The target is the acetolactate synthase 3 regulatory subunit domain protein from Chromatiales, numbered along the chain shown: MNHTLRMTIQKVEGAIIRLLGLIERRGFSVTGMNAHADEAAQRVEITVHVNSSGRSIETLAKQIEKLYDVHSVACLTAAEPRPVLKESVAC
The starting binder is a nanobody, also numbered straight along its chain: QVQLVESGGGLVQAGDSLRLSCAASGRTDSIPAMAWFRQAPGKEREFVAAIKLISGSTYYADSVRGRFTISKDNAKNTVNLRMNSLKSEDTAIYYCAARDVYGNPNYNSESSYKYWGQGTQVTVSS

The two are predicted to dock like this:
Amino acid sequence: MNHTLRMTIQKVEGAIIRLLGLIERRGFSVTGMNAHADEAAQRVEITVHVNSSGRSIETLAKQIEKLYDVHSVACLTAAEPRPVLKESVAC
Amino acid sequence: QVQLVESGGGLVQAGDSLRLSCAASGRTDSIPAMAWFRQAPGKEREFVAAIKLISGSTYYADSVRGRFTISKDNAKNTVNLRMNSLKSEDTAIYYCAARDVYGNPNYNSESSYKYWGQGTQVTVSS
């Protein structure tokens, strides 16, 4: 079953990895993500798409909300696409 | 895209209780928290209480702690404020507000709240 989590987290070293680590340790597969840093606010706006085998997304969202790097969590029943801005760099 | 409608305001005597309700509609699945603010005549709007919609964690201004209780309905689209031991100082227009997930996370700041109701009057006579 597929779900979308929208989150705002502190822009600090390790915050994204701690978030993703919790998601995977709880048995959800990350199938996509977008992150955008708000440099003025020192926050990261992050969207994570997850797949589960019948695990409760509400329980995961509660656990994420308890992470001290995480400011806000909302769980979306229908993902609203955010524009993905990618810079292509030739090496 | 989110609409908030307050109800339950009115005229009461000091010491009475009153229950305010706020119904949220529209795209409410991006709302991590809701709050009540109030504005007394001639004063700035002030924070009263907030609740996180996922965990149910609550926050209160010192002036109402122990007297007011914020709660959420099982439907999670309705937030209530039970106001006990009302005082004349509690007379104000009470506003329901909701945060966007990407907004300022400070629960007691007006700037954290993107959506606002029209307000409901609470008048406490002595």
Every structure and every binding effect described here comes from computation; none was measured in a laboratory.

Trial 1: what does a negative charge do in the third binding loop (CDR3)? The change is N to D at position 104. In the starting design, the binder's N104 makes only slight contact with the target's R43.

Result: The variant is predicted to bind more weakly, so the starting design remains the current lead. The model no longer places the binder with confidence, so no new contacts can be read. Opposite charges attract, so D near R43 might have been expected to help; the contacts do not explain why it doesn't.

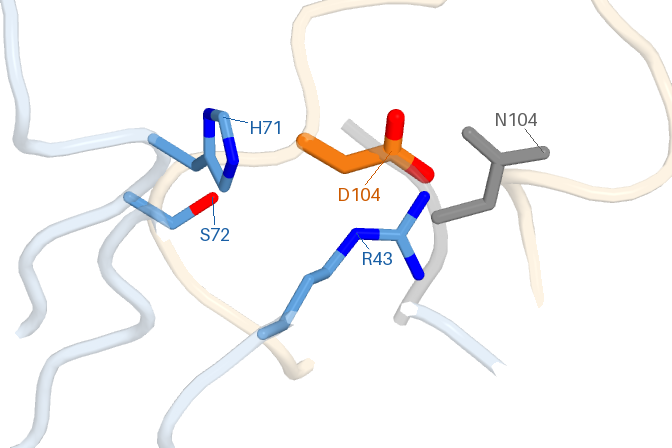
N to D at position 104, laid onto the earlier design's pose, with the old side chain in gray, the new one in orange and the target's R43, H71 and S72 in blue. These views use one predicted model apiece and draw its polar contacts as dashes; some don't hold up in repeat predictions, and the text doesn't count them.

Trial 2: does the first loop (CDR1) need its acidic residue? The change is D to Q at position 29, which keeps a polar side chain but removes the charge. The binder's D29 rests against the target's L76.

Result: By the model, this variant is less likely to bind, and the current lead stays. The predicted placement becomes uncertain, so the fate of the L76 contact is unknown. Nothing in the starting contacts accounts for the loss.

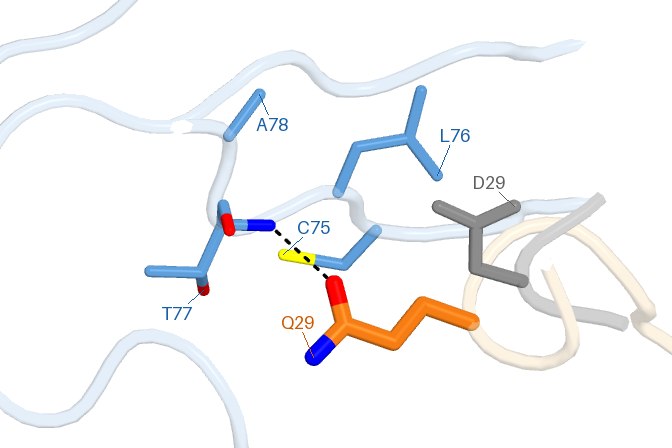
D to Q at position 29, beside the target's C75, L76, T77 and A78.

Trial 3: can two polar side chains give way to greasier ones together? The changes are K to V at position 52, in the second loop (CDR2), and Y to F at position 102, in CDR3. K52 lightly touches the target's E65, while Y102 lies against E45 and hydrogen-bonds to T47.

Result: Predicted affinity falls, and the current lead is unchanged. With no reliable pose, the new contacts are unknown. V cannot offer a positive charge to E65, and F lacks the hydroxyl of Y, so either loss may matter; the pair does not show which.

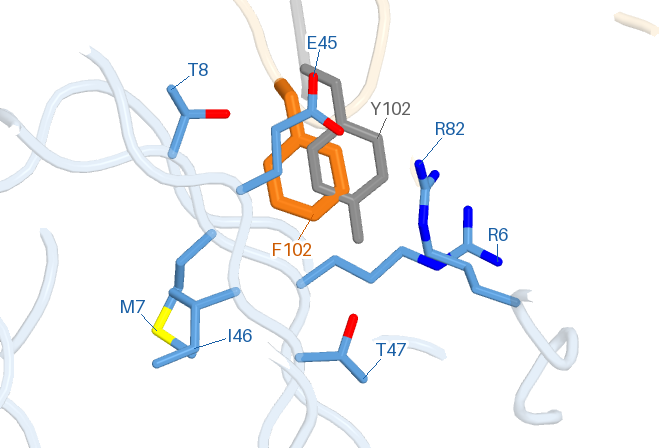
Y to F at position 102, laid onto the earlier design's pose, near the target's R6, M7, T8, E45, I46, T47 and R82.

Trial 4: is a positive charge at position 52 enough, whichever residue carries it? The change is K to R at position 52, in CDR2. The K it replaces makes slight contact with the target's E65.

Result: The variant is predicted to bind more weakly than the current lead, which is kept. Its pose is not dependable. Since R is also positively charged, charge alone probably does not explain what K does here; the larger head group of R may fit less well.

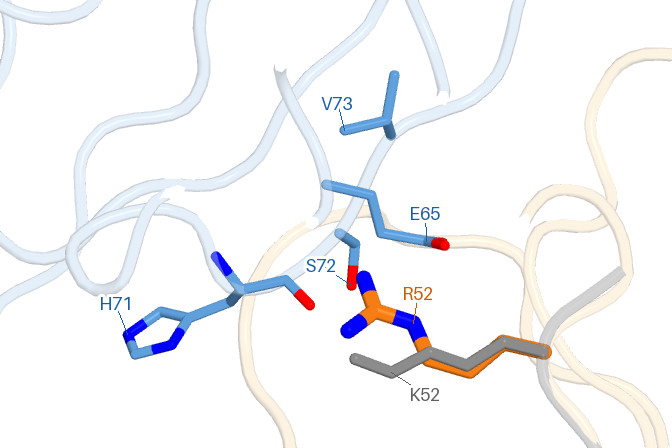
K to R at position 52, laid onto the earlier design's pose, with the target's E65, H71, S72 and V73.

Trial 5: would a large aromatic residue make more of the edge of CDR3? The change is N to Y at position 104, where N has only a light touch on the target's R43.

Result: The model rates this variant less likely to bind, and the current lead stands. It gives no trustworthy placement, so any contact made by Y104 is unknown. The added bulk may be hard to accommodate, though the slight starting contact does not settle the matter.

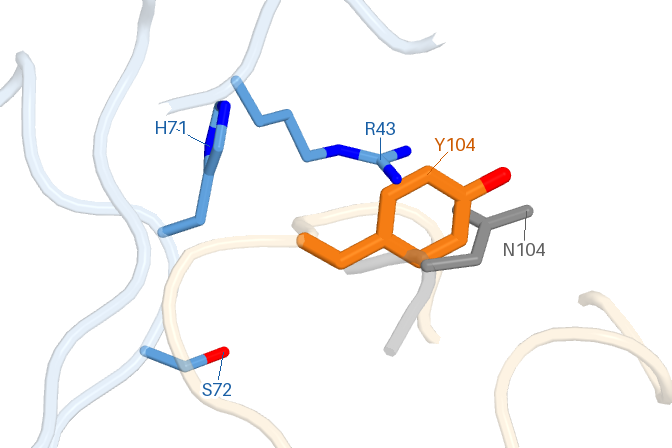
N to Y at position 104, laid onto the earlier design's pose, with the target's R43, H71 and S72.

Trial 6: what about a still larger aromatic residue at the same place? The change is N to W at position 104, again replacing a side chain that just reaches the target's R43.

Result: Predicted affinity falls here too, leaving the current lead in place. The binding pose is uncertain. Size is again a possible reason, but D, which is close to N in size, also does worse, so bulk cannot be the whole story.

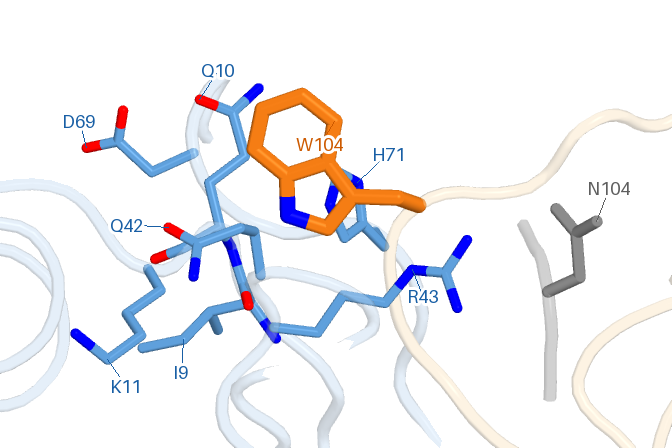
N to W at position 104, laid onto the earlier design's pose, with the target's I9, Q10, K11, Q42, R43, D69 and H71.

Trial 7: can a small hydroxyl-bearing residue stand in for tyrosine in CDR3? The change is Y to T at position 102. Y102 lies against the target's E45 and hydrogen-bonds to its T47.

Result: This variant is predicted to bind more weakly, and the current lead is retained. The model cannot settle on a pose. T keeps a hydroxyl but loses the aromatic ring, which suggests that the ring's broad surface matters here.

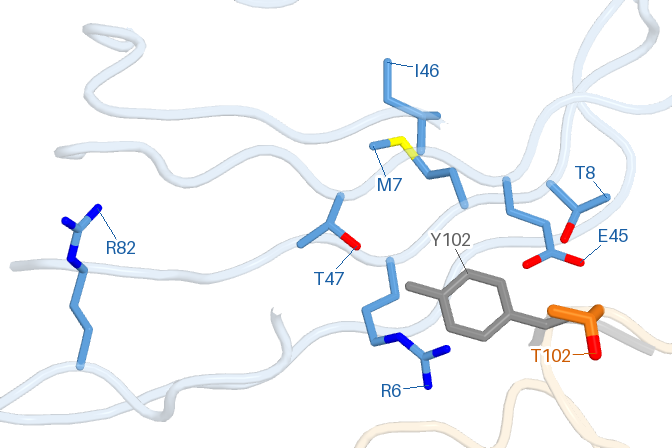
Y to T at position 102, near the target's R6, M7, T8, E45, I46, T47 and R82.

Trial 8: how do a trimmed CDR2 residue and an enlarged CDR3 residue fare together? The changes are I to V at position 54 and N to Y at position 104. I54 lies against the target's A61, K62 and V73; N104 has its slight contact with R43.

Result: The double variant is less likely to bind, by the model, so the current lead does not move. Its placement is unclear. V is smaller than I and may cover less greasy surface, but N to Y does worse by itself, so the blame cannot be assigned to position 54.

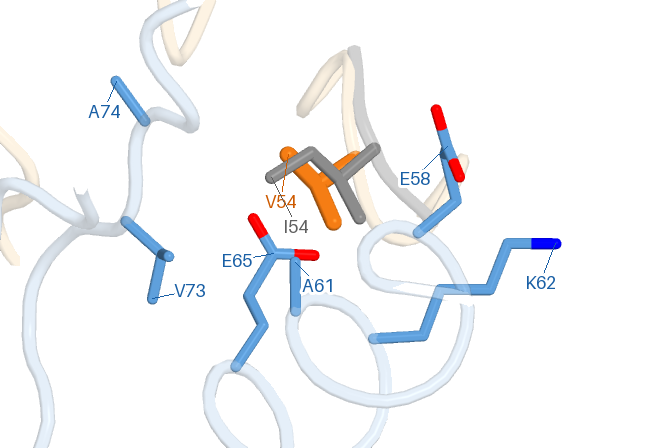
I to V at position 54, laid onto the earlier design's pose, with the target's E58, A61, K62, E65, V73 and A74.

Trial 9: can a flexible greasy residue replace a rigid one in CDR3? The change is P to L at position 105. P105 sits against the target's H71.

Result: Predicted affinity drops, and the current lead holds. The pose is no longer clear, so whether L105 reaches H71 is unknown. Both residues are nonpolar, so loss of greasy character is an unlikely cause; the loop may depend on proline's rigidity.

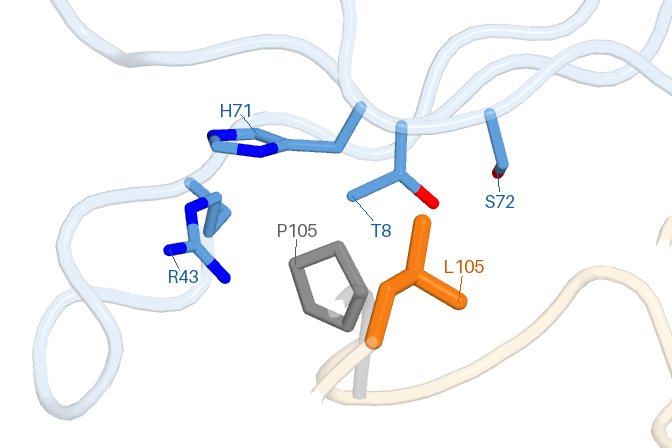
P to L at position 105, with the target's T8, R43, H71 and S72.

Trial 10: does a compact greasy residue suit position 104? The change is N to V, and the side chain being replaced makes its slight contact with the target's R43.

Result: The variant is predicted to bind more weakly, and the current lead remains. Again the model offers no firm placement. V gives up the polar group of N, yet polar D and Y also do worse, so polarity alone does not explain the preference for N.

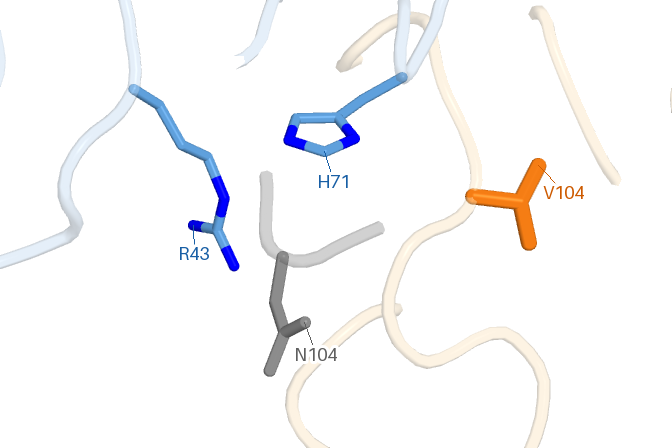
N to V at position 104, laid onto the earlier design's pose, with the target's R43 and H71.

Trial 11: what if the proline in CDR1 becomes a branched greasy residue? The change is P to V at position 32. P32 rests against the target's S72.

Result: The model predicts tighter binding, and this variant becomes the current lead. V32 now lies against the target's A74, a small nonpolar partner that plausibly suits it. Elsewhere, the binder's R27 no longer crowds the like-charged R6, and Y102 trades its hydrogen bond to T47 for a backbone one to R43.

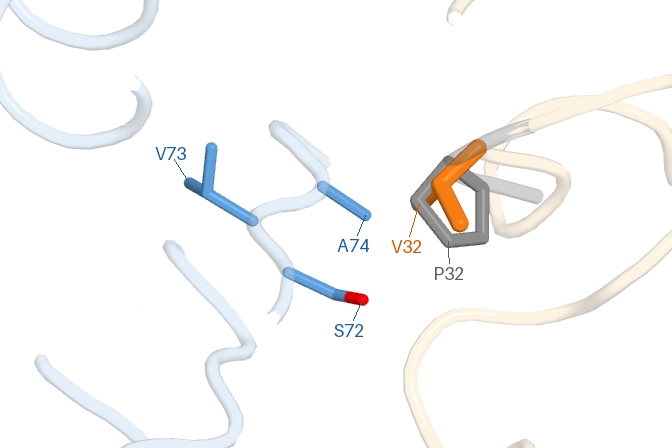
P to V at position 32, with the target's S72, V73 and A74.

Trial 12: can a greasy side chain replace a small polar one in CDR2? The change is S to I at position 55. S55 hydrogen-bonds to the target's E65 through both its backbone and its side chain.

Result: Predicted affinity is about level with that of the current lead, which is kept. I55 retains the backbone hydrogen bond and lies against E65 and K66. The added packing may roughly offset the lost side-chain hydrogen bond.

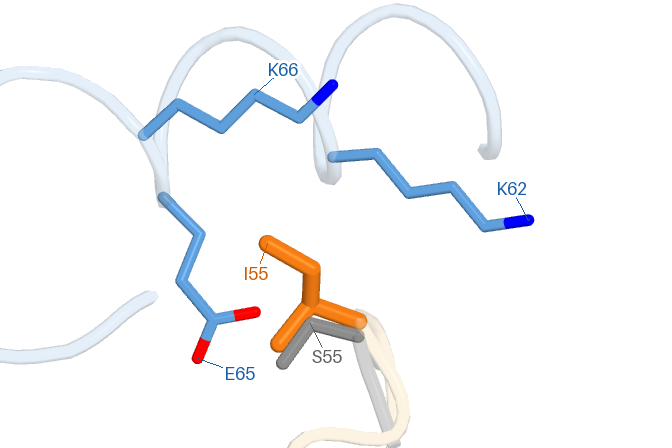
S to I at position 55, with the target's K62, E65 and K66.

Trial 13: does the center of CDR3 tolerate a polar residue of similar size? The change is V to T at position 101. V101 nestles against the target's R6, M7, S72, V73 and A74, and its backbone hydrogen-bonds to T8.

Result: Predicted binding is far weaker, and the current lead stays. No dependable pose remains. T is close to V in size but more polar, which fits a need for a greasy side chain beside M7, V73 and A74.

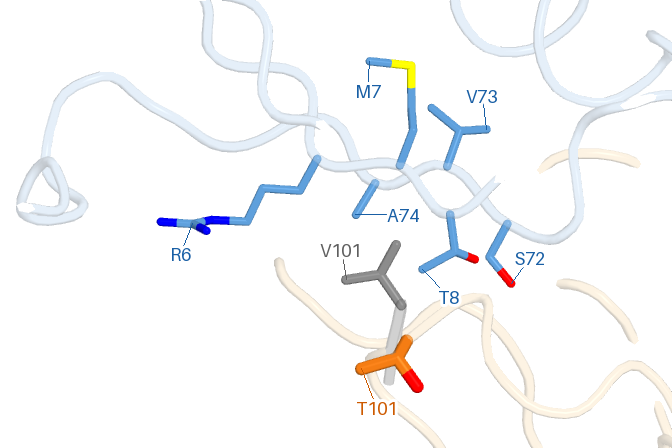
V to T at position 101, laid onto the earlier design's pose, with the target's R6, M7, T8, S72, V73 and A74.

Trial 14: is being nonpolar sufficient at that position? The change is V to P at position 101, replacing the same broad packing and the same backbone hydrogen bond to the target's T8.

Result: By the model, the variant is much less likely to bind, so the current lead is untouched. Its placement is unreliable. Proline is nonpolar but rigid, and limited in backbone hydrogen bonding, so it may not preserve the link to T8.

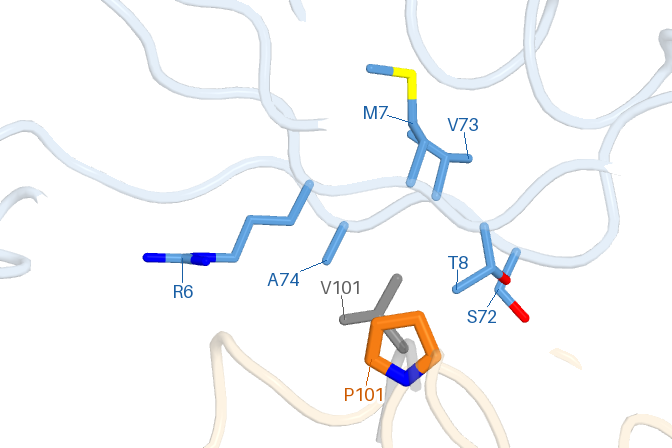
V to P at position 101, laid onto the earlier design's pose, with the target's R6, M7, T8, S72, V73 and A74.

Trial 15: what happens when CDR1 loses a charge and CDR3 a hydroxyl? The changes are D to Q at position 29 and Y to F at position 102. In the current lead, D29 rests against the target's L76 but lies near the like-charged E80. Y102 hydrogen-bonds to R6, packs against T8 and E45, and makes a backbone hydrogen bond to R43.

Result: The pair is predicted to bind more tightly and becomes the current lead. Q29 keeps L76 without the repulsion from E80, a plausible benefit. F102 packs against R6, M7 and E45 but loses both hydrogen bonds. V32 also reaches S72, and P105 reaches R43. The two changes' shares cannot be separated.

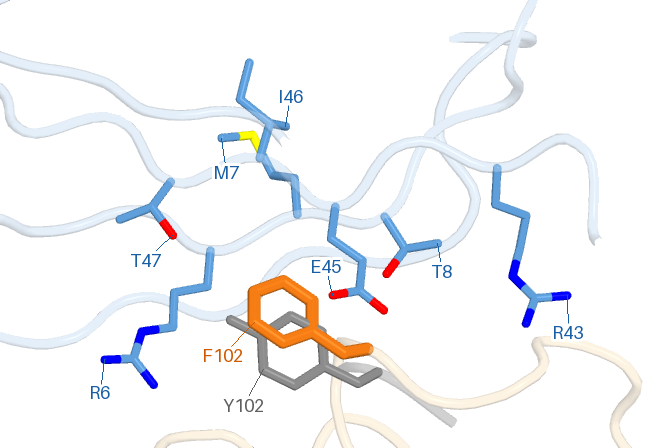
Y to F at position 102, with the target's R6, M7, T8, R43, E45, I46 and T47.

Trial 16: can position 52 do without its charge in this new setting? The change is K to L, in CDR2. K52 makes slight contact with the target's E65 and H71.

Result: Predicted affinity falls, and the current lead is kept. L52 has no steady contact with the target. An uncharged side chain cannot attract the acidic E65, which may contribute, although the earlier R variant shows that charge is not everything.

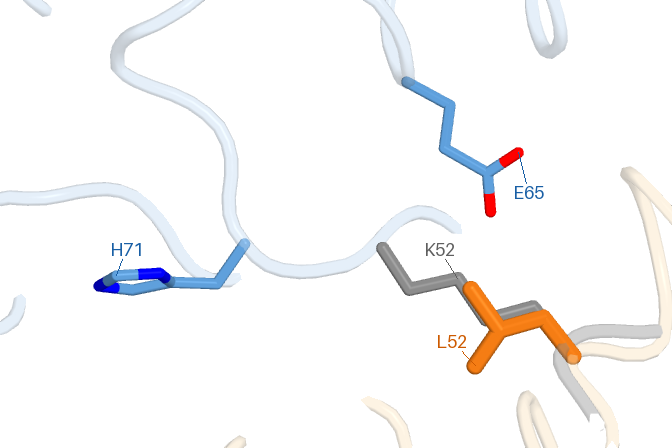
K to L at position 52, with the target's E65 and H71.

Trial 17: does the shape of a greasy side chain matter in CDR2? The change is I to L at position 54, which rearranges the side chain without changing its size. I54 lies against the target's K62, E65 and V73.

Result: This variant is more likely to bind, by the model, and becomes the current lead. L54 keeps K62 and E65, gives up V73 and gains A61. The different branching of L may suit this helix surface better.

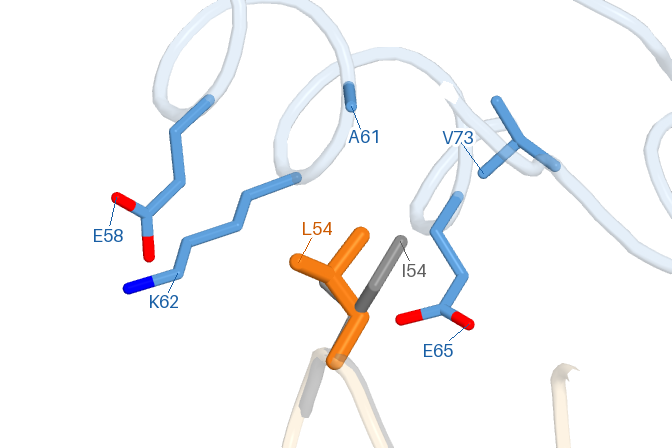
I to L at position 54, with the target's E58, A61, K62, E65 and V73.

Trial 18: how does a greasy residue fare next door, now that L54 is in place? The change is S to L at position 55, where S now has little contact with the target's E65.

Result: Predicted affinity rises, and the variant becomes the current lead. L55 packs against K62, E65 and K66, and the backbone of G103 gains a hydrogen bond to E45. L probably gains by covering the carbon-rich parts of these long side chains, which S is too small to do.

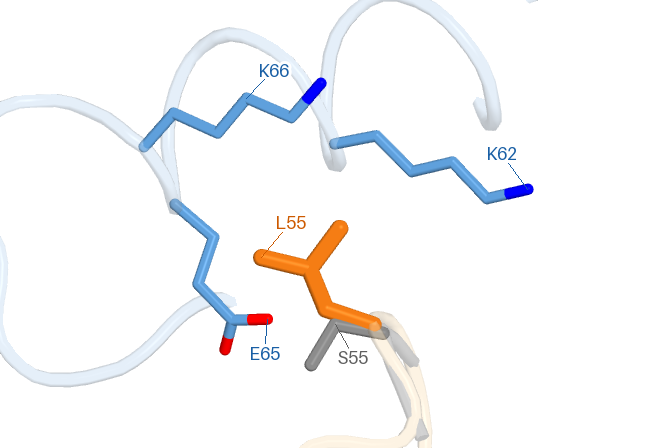
S to L at position 55, with the target's K62, E65 and K66.

The best design overall is this last lead, predicted to bind far more tightly than the starting one: QVQLVESGGGLVQAGDSLRLSCAASGRTQSIVAMAWFRQAPGKEREFVAAIKLLLGSTYYADSVRGRFTISKDNAKNTVNLRMNSLKSEDTAIYYCAARDVFGNPNYNSESSYKYWGQGTQVTVSS

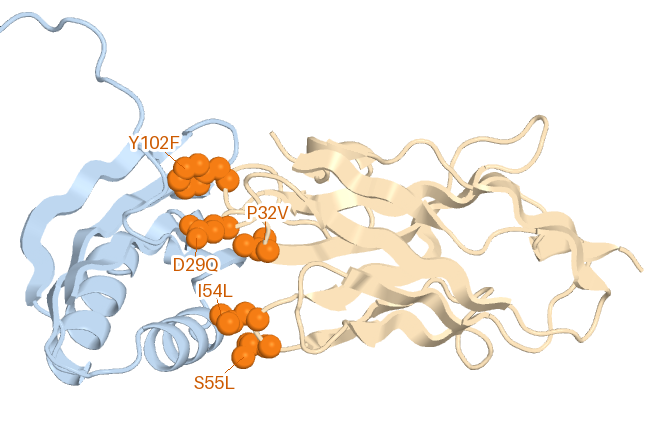
The whole final complex, with the target in pale blue, the binder in pale orange and the side chains that differ from the start as orange spheres.

What does this target want from a binder? The predictions favor a greasy center in CDR3: V101 packs against R6, M7, S72, V73 and A74 while its backbone bonds to T8, and both polar T and rigid P do far worse there. Beside it, position 102 appears to want an aromatic ring. F is in the final design, but it arrived together with Q29, so its own effect is unproven.

On the target's helix, L at positions 54 and 55 covers A61, K62, E65 and K66, and each change improves the prediction by itself. In CDR1, V32 meets S72 and A74. Q29 touches L76 and hydrogen-bonds to T77, away from any clash with E80; yet D to Q did worse alone in the starting design, so its value may depend on its surroundings.

Some positions are best left alone, as far as the predictions go. Every replacement tried at N104 does worse, as does every variant that alters K52, and the contacts do not fully explain either. P105 packs against R43 and H71, and L is a poorer choice there. R99, never varied, hydrogen-bonds to S72. The main things to avoid are a polar or rigid residue at position 101, the loss of the ring at position 102, and an acidic side chain close to E80.